# Side-chain choices in a helical minibinder against ribosomal protein uS4

The target is small ribosomal subunit protein uS4 from the TACK group of archaea: MGDPKRPRKKYETPFKPWDKALLEEELRLVGKYGLRNKRELRRFTAELKRIRDLARKSFGMPEEERNRVISQLVSKLYKMGVIDNPNATADDILKLTVEDLLKRRLQTIVYEKGLAKTIHQARQLIVHGHIVIGDRVVDRPNKIVYRDEEDLVRINPRSPLSNPDHPIWEWRREQAQAGAQAQEGVSQAE

The starting binder has 65 residues: YSEEEEEEIVDEIFNLLIEMMFVAEEKGIDPSFVFDLFDIAHDMLMSGRGYEAIEMLRDILRELR

This is the structural model for those sequences.
Amino acid sequence: MGDPKRPRKKYETPFKPWDKALLEEELRLVGKYGLRNKRELRRFTAELKRIRDLARKSFGMPEEERNRVISQLVSKLYKMGVIDNPNATADDILKLTVEDLLKRRLQTIVYEKGLAKTIHQARQLIVHGHIVIGDRVVDRPNKIVYRDEEDLVRINPRSPLSNPDHPIWEWRREQAQAGAQAQEGVSQAE
Amino acid sequence: YSEEEEEEIVDEIFNLLIEMMFVAEEKGIDPSFVFDLFDIAHDMLMSGRGYEAIEMLRDILRELR
């Protein structure tokens, strides 16, 4: 009846090494978040897949086990800052994107907090030890910044870059003047 | 190309483009040209010229550095 080598299984197993739209989006993400290579991106896409697979699998679990699994997963994602709703559902988890994870990288947080002019400068500041979380220097751009750590990310006070008059910060002074906003004069104790 | 070989070619092209973005940014060059090279490399790969695309990108990266 059927041929064991039917090509239709190959047609039904979608694998496209060059999906132009997918790869172009991945290239955009790499540029946007300042990733160094496809492997760095793949770490986060793999983690997202693991998260989504667990949430998807929970629908086949008994209600008590599903609630436990989803509650544990939501608690973890909330602590990481990936989600803002501590009462998120499995459906909310299934809507997550890799960008939701990429936004929690130290490199992204440094850039979004305005500690760097560009995402690439943010990576350089981190790699060269100019960024601390609390009292610890962190030199790993891919470090996940937890929700309770976000406000502890700052310029290393022992770095020459802690001086607000340092030439590297000219772009911030120019922005402040253009906006007619109050100056950021908090670092007077030099 | 075999499926495994094609995947390796795609990964190399992608990583070369990423490296170009980084080098351009270090030099203060707008890295948007990398998306034009992506389109060119895609067309070359679809025409069976994947290794030529890799060599083209390597040459460009060498000049950029």
């Amino acid at each position: 009846m059927g041929d064991p080598k039917r090509p239709r299984k190959k047609y039904e197993t979608p694998f496209k090494p060059w999906d132009k739209a997918l790869l172009e989006e991945e290239l955009r993400l790499v540029g946007k978040y300042g990733l160094r290579n496809k492997r760095e991106l793949r770490r986060f896409t793999a983690e997202l897949k693991r998260i989504r697979d667990l949430a998807r699998k929970s629908f086949g679990m008994p209600e008590e086990e599903r609630n436990r699994v989803i509650s544990q997963l939501v608690s973890k994602l909330y602590k990481m800052g990936v989600i803002d709703n501590p009462n998120a559902t499995a459906d909310d988890i299934l809507k997550l994107t890799v960008e939701d994870l990429l936004k929690r990288r130290l490199q992204t947080i440094v850039y979004e907090k305005g500690l760097a002019k560009t995402i690439h400068q943010a990576r350089q500041l981190i790699v060269h030890g100019h960024i601390v979380i609390g009292d610890r220097v962190v030199d790993r751009p891919n470090k996940i910044v937890y929700r309770d750590e976000e406000d502890l990310v700052r310029i290393n006070p022992r770095s020459p870059l802690s001086n607000p008059d340092h030439p590297i910060w000219e772009w911030r002074r120019e922005q402040a003047q253009a906006g007619a906003q109050a100056q950021e004069g908090v670092s007077q104790a030099e | 190309y075999s499926e495994e070989e094609e995947e390796e070619i795609v990964d190399e092209i992608f990583n070369l483009l990423i490296e170009m973005m980084f080098v351009a940014e270090e030099k203060g060059i707008d890295p948007s040209f990398v998306f034009d090279l992506f389109d060119i490399a895609h067309d070359m790969l679809m025409s069976g010229r994947g290794y030529e695309a890799i060599e083209m990108l390597r040459d460009i990266l060498r000049e950029l550095r």

The site centres on a target helix where Leu23, Leu27 and Val30 lie among the charged Lys20, Glu24, Glu26 and Arg28. At one end is Trp18, in a loop. At the other, a loop from Gly34 to Asn37 leads to Lys38 and Arg42, with His120, Arg123 and Gln124 nearby. The binder covers this surface with two helices.

Each design is compared with the template, meaning the best design up to that point. All structures and binding outcomes are computer predictions, not measurements.

## Around the target's Leu27

Phe35Lys leaves the binder's predicted hold on the target looser than the template's. Phe35, on binder helix 2, rests against the target's Glu24, Leu27 and Arg28. Lysine forms a salt bridge with Glu24 but gives up the other two partners, and binder Leu17 also loses touch with Leu27. The ion pair apparently does not repay the lost packing, and Phe35 stays.

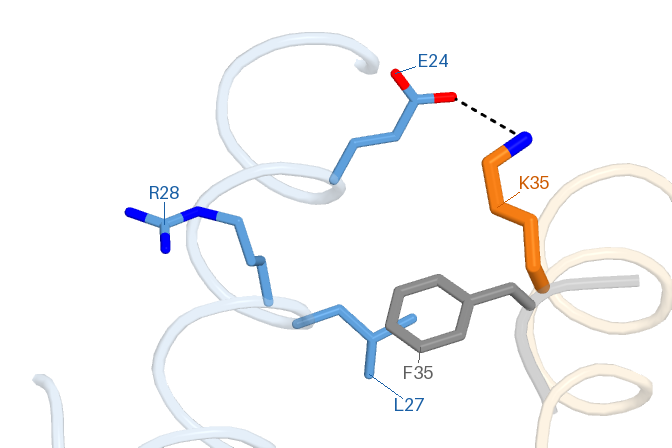
Phe35Lys beside target Glu24, Leu27 and Arg28, with the old side chain in gray, the new one in orange and the target's residues in blue. Only one of the repeated predictions is pictured each time, with dashes for its possible hydrogen bonds; the text goes by what most predictions agree on, which may be fewer bonds.

Val34Trp yields a binder predicted to grip far less firmly than the template. Val34, also on helix 2, only grazes the target's Leu27. With tryptophan there, the binder cannot be placed reliably on the target, so there are no new contacts to inspect. A plausible reading is that the position has too little room for an indole ring. Valine is retained.

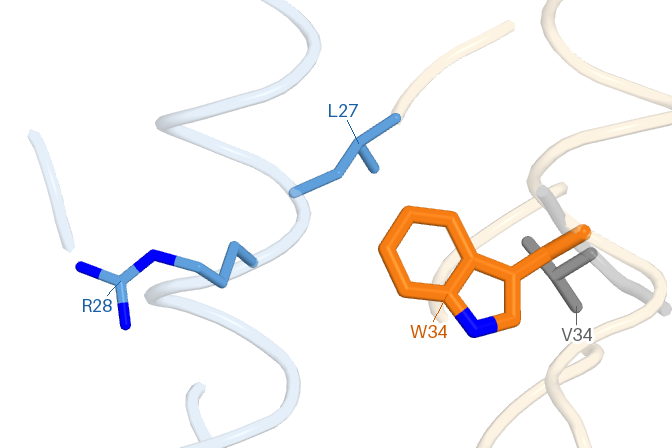
Val34Trp beside target Leu27 and Arg28.

With Glu3Val and Phe14Met together, binding is expected to increase. Both lie on helix 1, where position 3 makes no lasting target contact before or after. Phe14 touches the target's Glu26, Leu27, Val30 and Lys38, whereas methionine settles on Leu23 and Leu27. Elsewhere, binder Ile18 gains contact with target Lys38, and binder Phe22 loses target Gly34 and Leu35. A flexible nonpolar chain may fit the two leucines better than a rigid ring, but neither mutation is tested alone, so the credit belongs to the pair. Both enter the template.

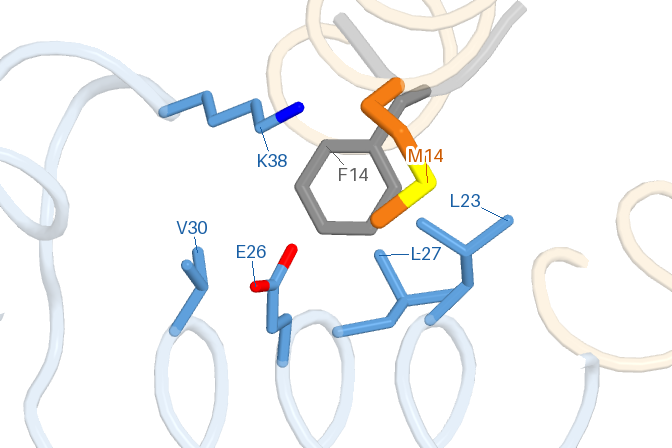
Phe14Met among target Leu23, Glu26, Leu27, Val30 and Lys38.

## The patch at the target's Trp18 and Leu23

The Val10Ile design has predicted binding on par with the template's. Val10, on helix 1, lies against the target's Trp18 and Leu23, and isoleucine does the same. Its extra carbon finds no new partner, and the template keeps valine.

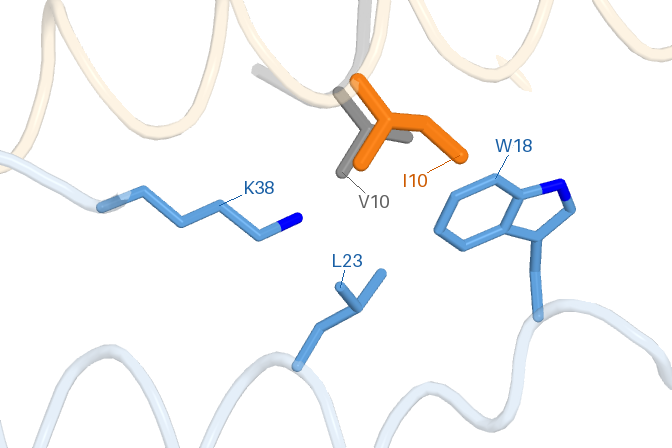
Val10Ile with target Trp18, Leu23 and Lys38.

For Val10Tyr, the computed effect on binding is negative. Tyrosine still meets the target's Trp18 and Leu23, so the contacts alone do not explain the decline. Its large ring and polar hydroxyl may suit this patch less well than a compact aliphatic group. The mutation is dropped.

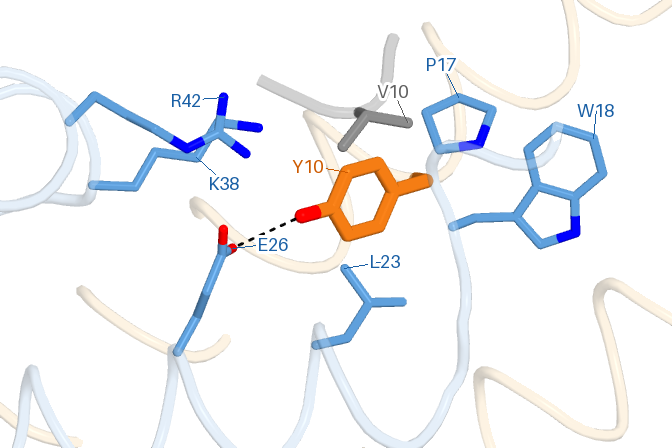
Val10Tyr with target Pro17, Trp18, Leu23, Glu26, Lys38 and Arg42.

## The charged rim

The verdict on Glu25Lys combined with Asp39Leu is greatly reduced predicted binding. On helix 1, Glu25 leans against the target's His120, while lysine instead donates a hydrogen bond to the backbone of target Gly31. On helix 2, Asp39 forms a salt bridge with target Lys20, which leucine hardly reaches. The pair also removes two negative charges and adds a positive one facing a site rich in basic residues. Either mutation, or both, could be responsible, and neither is kept.

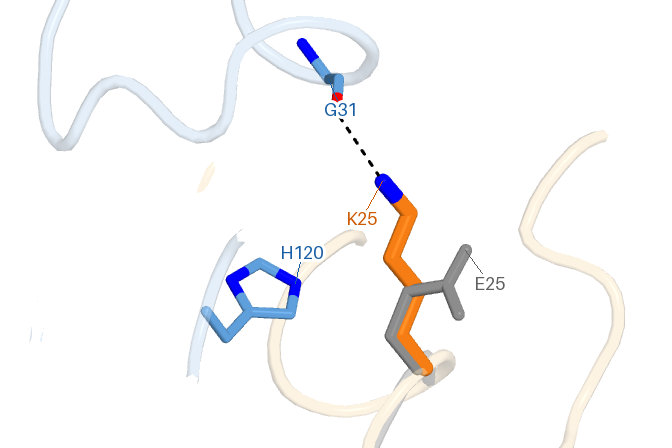
Glu25Lys near target Gly31 and His120, with the old binder laid onto the new pose.

Asp11Gln together with Asn15Trp leaves the modelled hold much looser. In the template, these helix 1 residues both engage the target's Lys38: Asp11 pairs with its charge, and Asn15 hydrogen bonds to its backbone. The double mutant has no dependable bound arrangement. Glutamine lacks the charge and tryptophan puts bulk where a small amide sat, but this design cannot separate the two effects. The template stands.

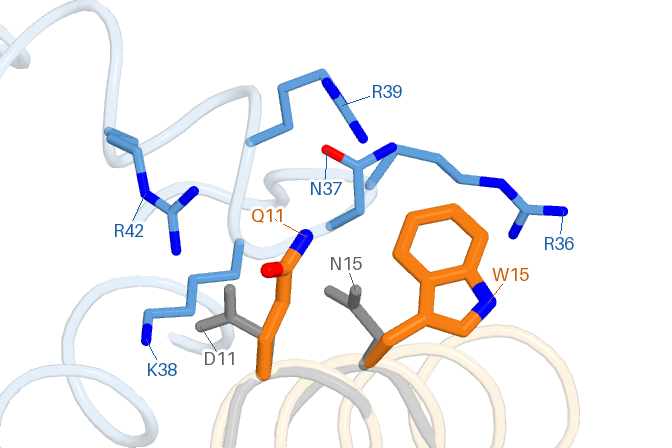
Asp11Gln and Asn15Trp laid onto the template's pose, near target Arg36, Asn37, Lys38, Arg39 and Arg42.

Asp11Ala yields a binder expected to grip much less firmly. Again no trustworthy placement emerges, this time after a single mutation. Alanine cannot form the salt bridge to target Lys38, which suggests that this ion pair helps anchor helix 1. Loss of the same charge could account for the preceding result, leaving the effect of Asn15Trp unknown. Asp11 remains.

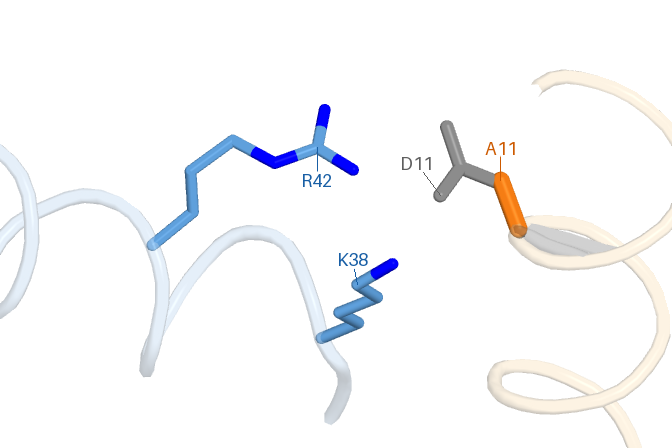
Asp11Ala laid onto the template's pose, near target Lys38 and Arg42.

With Phe35Arg, binding is expected to decrease. Like lysine, arginine pairs with the target's Glu24 and forfeits the ring's packing against Leu27 and Arg28. Binder Phe22 picks up target Gly34, Leu35 and Arg123, but binder Leu17, Ile18 and Met21 lose target Leu27, Lys38 and Gly31, respectively. Both basic replacements thus gain a salt bridge and still fare worse, implying that nonpolar coverage matters more here. Phenylalanine is again retained.

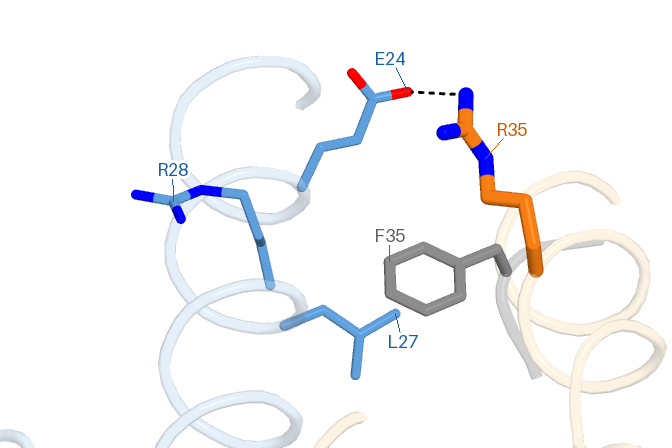
Phe35Arg beside target Glu24, Leu27 and Arg28.

## The target's Leu35 loop and the adjoining helix

The Phe22Trp design has stronger predicted binding than the template. In that template, Phe22 of helix 1 touches only the target's Arg36. Tryptophan spreads across Gly34, Leu35, Arg36, His120 and Arg123, and hydrogen bonds to the Leu35 backbone. Indole offers both a broader face and an NH donor, which probably lets it engage the loop and the neighbouring helix at once. Trp22 joins the template.

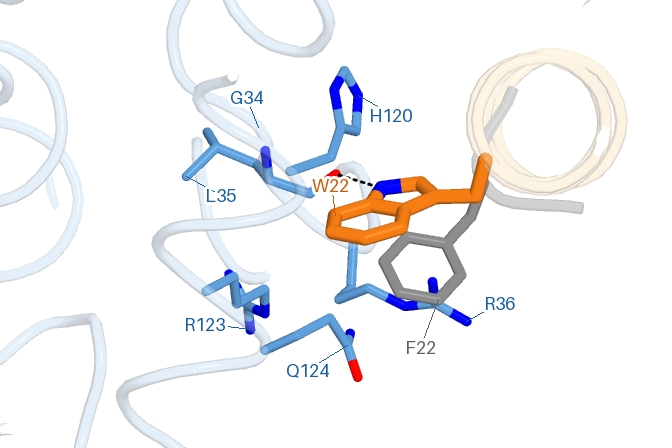
Phe22Trp among target Gly34, Leu35, Arg36, His120, Arg123 and Gln124.

For Phe38Leu, the computed effect on binding is positive. Phe38, on helix 2, contacts the target's Lys20, Leu23, Glu24 and Leu27, and leucine keeps all but Lys20. No new contact explains the gain, although the smaller side chain may nest more comfortably against the target's leucines. Leu38 is carried forward.

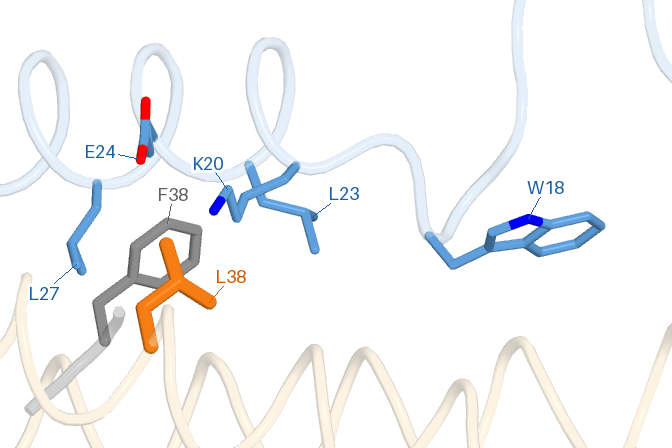
Phe38Leu with target Trp18, Lys20, Leu23, Glu24 and Leu27.

The verdict on Leu38Asp is sharply reduced predicted binding. Aspartate keeps contact with target Leu27 but loses Leu23 and Glu24, while binder Asp39 gains some packing against target Lys20. A carboxylate is costly to strip of water beside leucines, and Glu24 may repel it. Position 38 therefore seems to need a nonpolar group, and leucine stays.

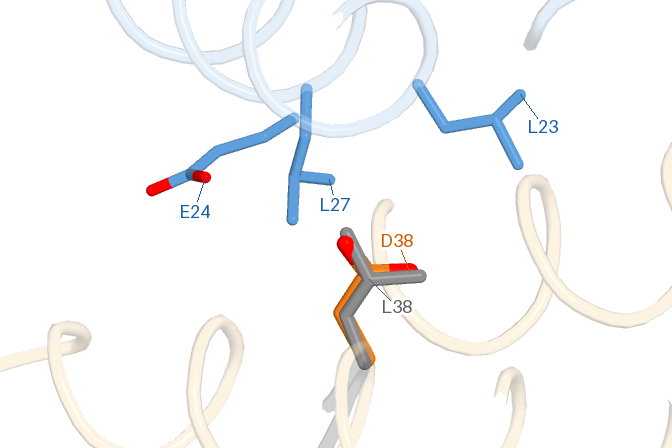
Leu38Asp facing target Leu23, Glu24 and Leu27.

## The two ends of the site

Val10Ala leaves the predicted hold about as it was. Alanine still touches the target's Trp18 but no longer reaches Leu23, and binder Met14 gains contact with target Glu26. Either the lost contact contributes little or the new one offsets it. The template is unchanged.

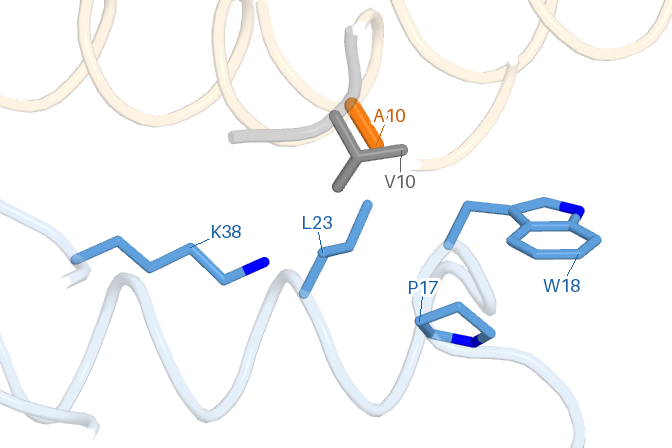
Val10Ala with target Pro17, Trp18, Leu23 and Lys38.

Val10Ile, now made alongside Trp22 and Leu38, yields a binder predicted to grip about as firmly as the template. Isoleucine once more shares valine's partners, target Trp18 and Leu23. The position appears tolerant of modest size changes among aliphatic residues, and valine is kept.

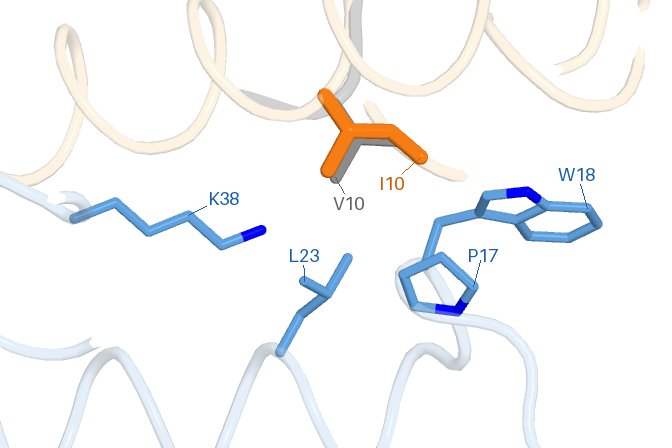
Val10Ile with target Pro17, Trp18, Leu23 and Lys38.

With Trp22Tyr, binding is expected to decrease. Tyrosine hydrogen bonds to the target's Gln124, but lacks tryptophan's bond to the Leu35 backbone and its packing against Gly34, Arg36, His120 and Arg123. The new polar link seems a poor exchange for that broad contact, so Trp22 remains.

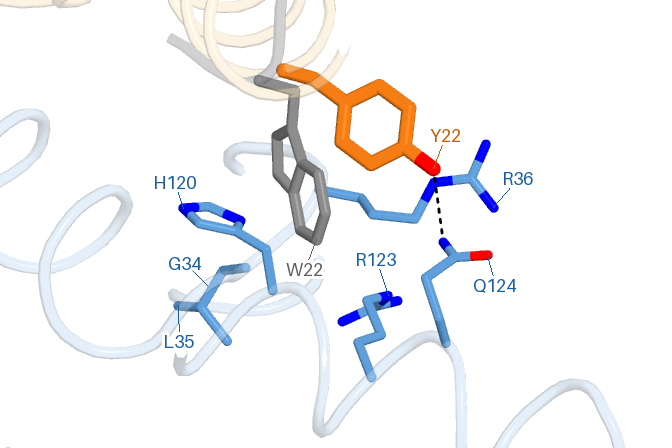
Trp22Tyr among target Gly34, Leu35, Arg36, His120, Arg123 and Gln124.

The Trp22His design has weaker predicted binding than the template. Histidine hydrogen bonds to the backbone of target Leu35 and Arg36, but its small ring does not reproduce the indole's packing. Binder Asp11 gains packing against target Lys38, while binder Asn15 loses its bond to that residue's backbone and binder Ile18 loses target Arg36. Hydrogen bonding to the loop is apparently not enough by itself, and tryptophan is retained.

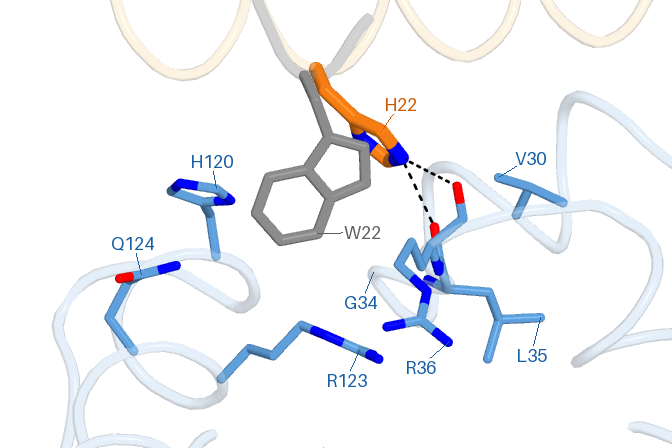
Trp22His among target Val30, Gly34, Leu35, Arg36, His120, Arg123 and Gln124.

## The whole interface

The best design overall carries Glu3Val, Phe14Met, Phe22Trp and Phe38Leu. Its interface is modelled with confidence, and it is predicted to bind far better than the starting binder.

Its sequence is: YSVEEEEEIVDEIMNLLIEMMWVAEEKGIDPSFVFDLLDIAHDMLMSGRGYEAIEMLRDILRELR

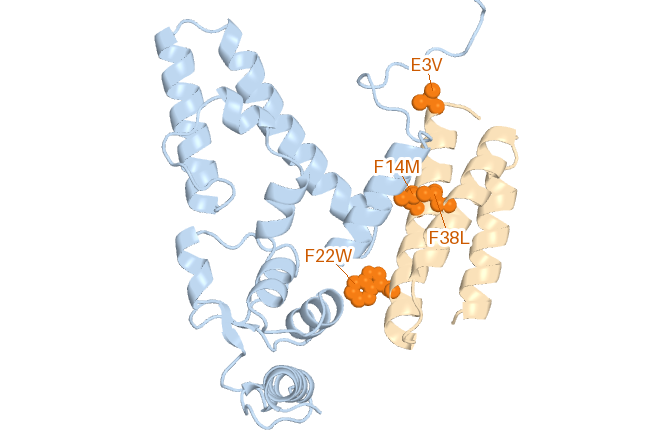
The final complex, with the target in pale blue, the binder in pale orange and the side chains that differ from the start as orange spheres.

The predictions favor a nonpolar core over the target's Leu23, Leu27 and Val30, supplied by binder Met14, Leu17, Ile18, Met21, Val34, Phe35 and Leu38. Leucine is preferred to phenylalanine at 38, while methionine at 14 is supported only in company with Val3. At binder position 22 they favor tryptophan, which combines broad packing with a hydrogen bond to the target's backbone. Position 10 accepts alanine, valine or isoleucine.

Around this core, the favored design sets acidic side chains against the target's basic ones. The clearest case is binder Asp11, which pairs with target Lys38 and Arg42 in the final model. Binder Glu19 and Asp39 pair with target Arg36 and Lys20, though neither is tested alone. The predictions argue against large aromatic residues at binder positions 10 and 34, a positive charge at 35, a negative charge at 38, loss of the acid at 11, and the combination of Glu25Lys with Asp39Leu.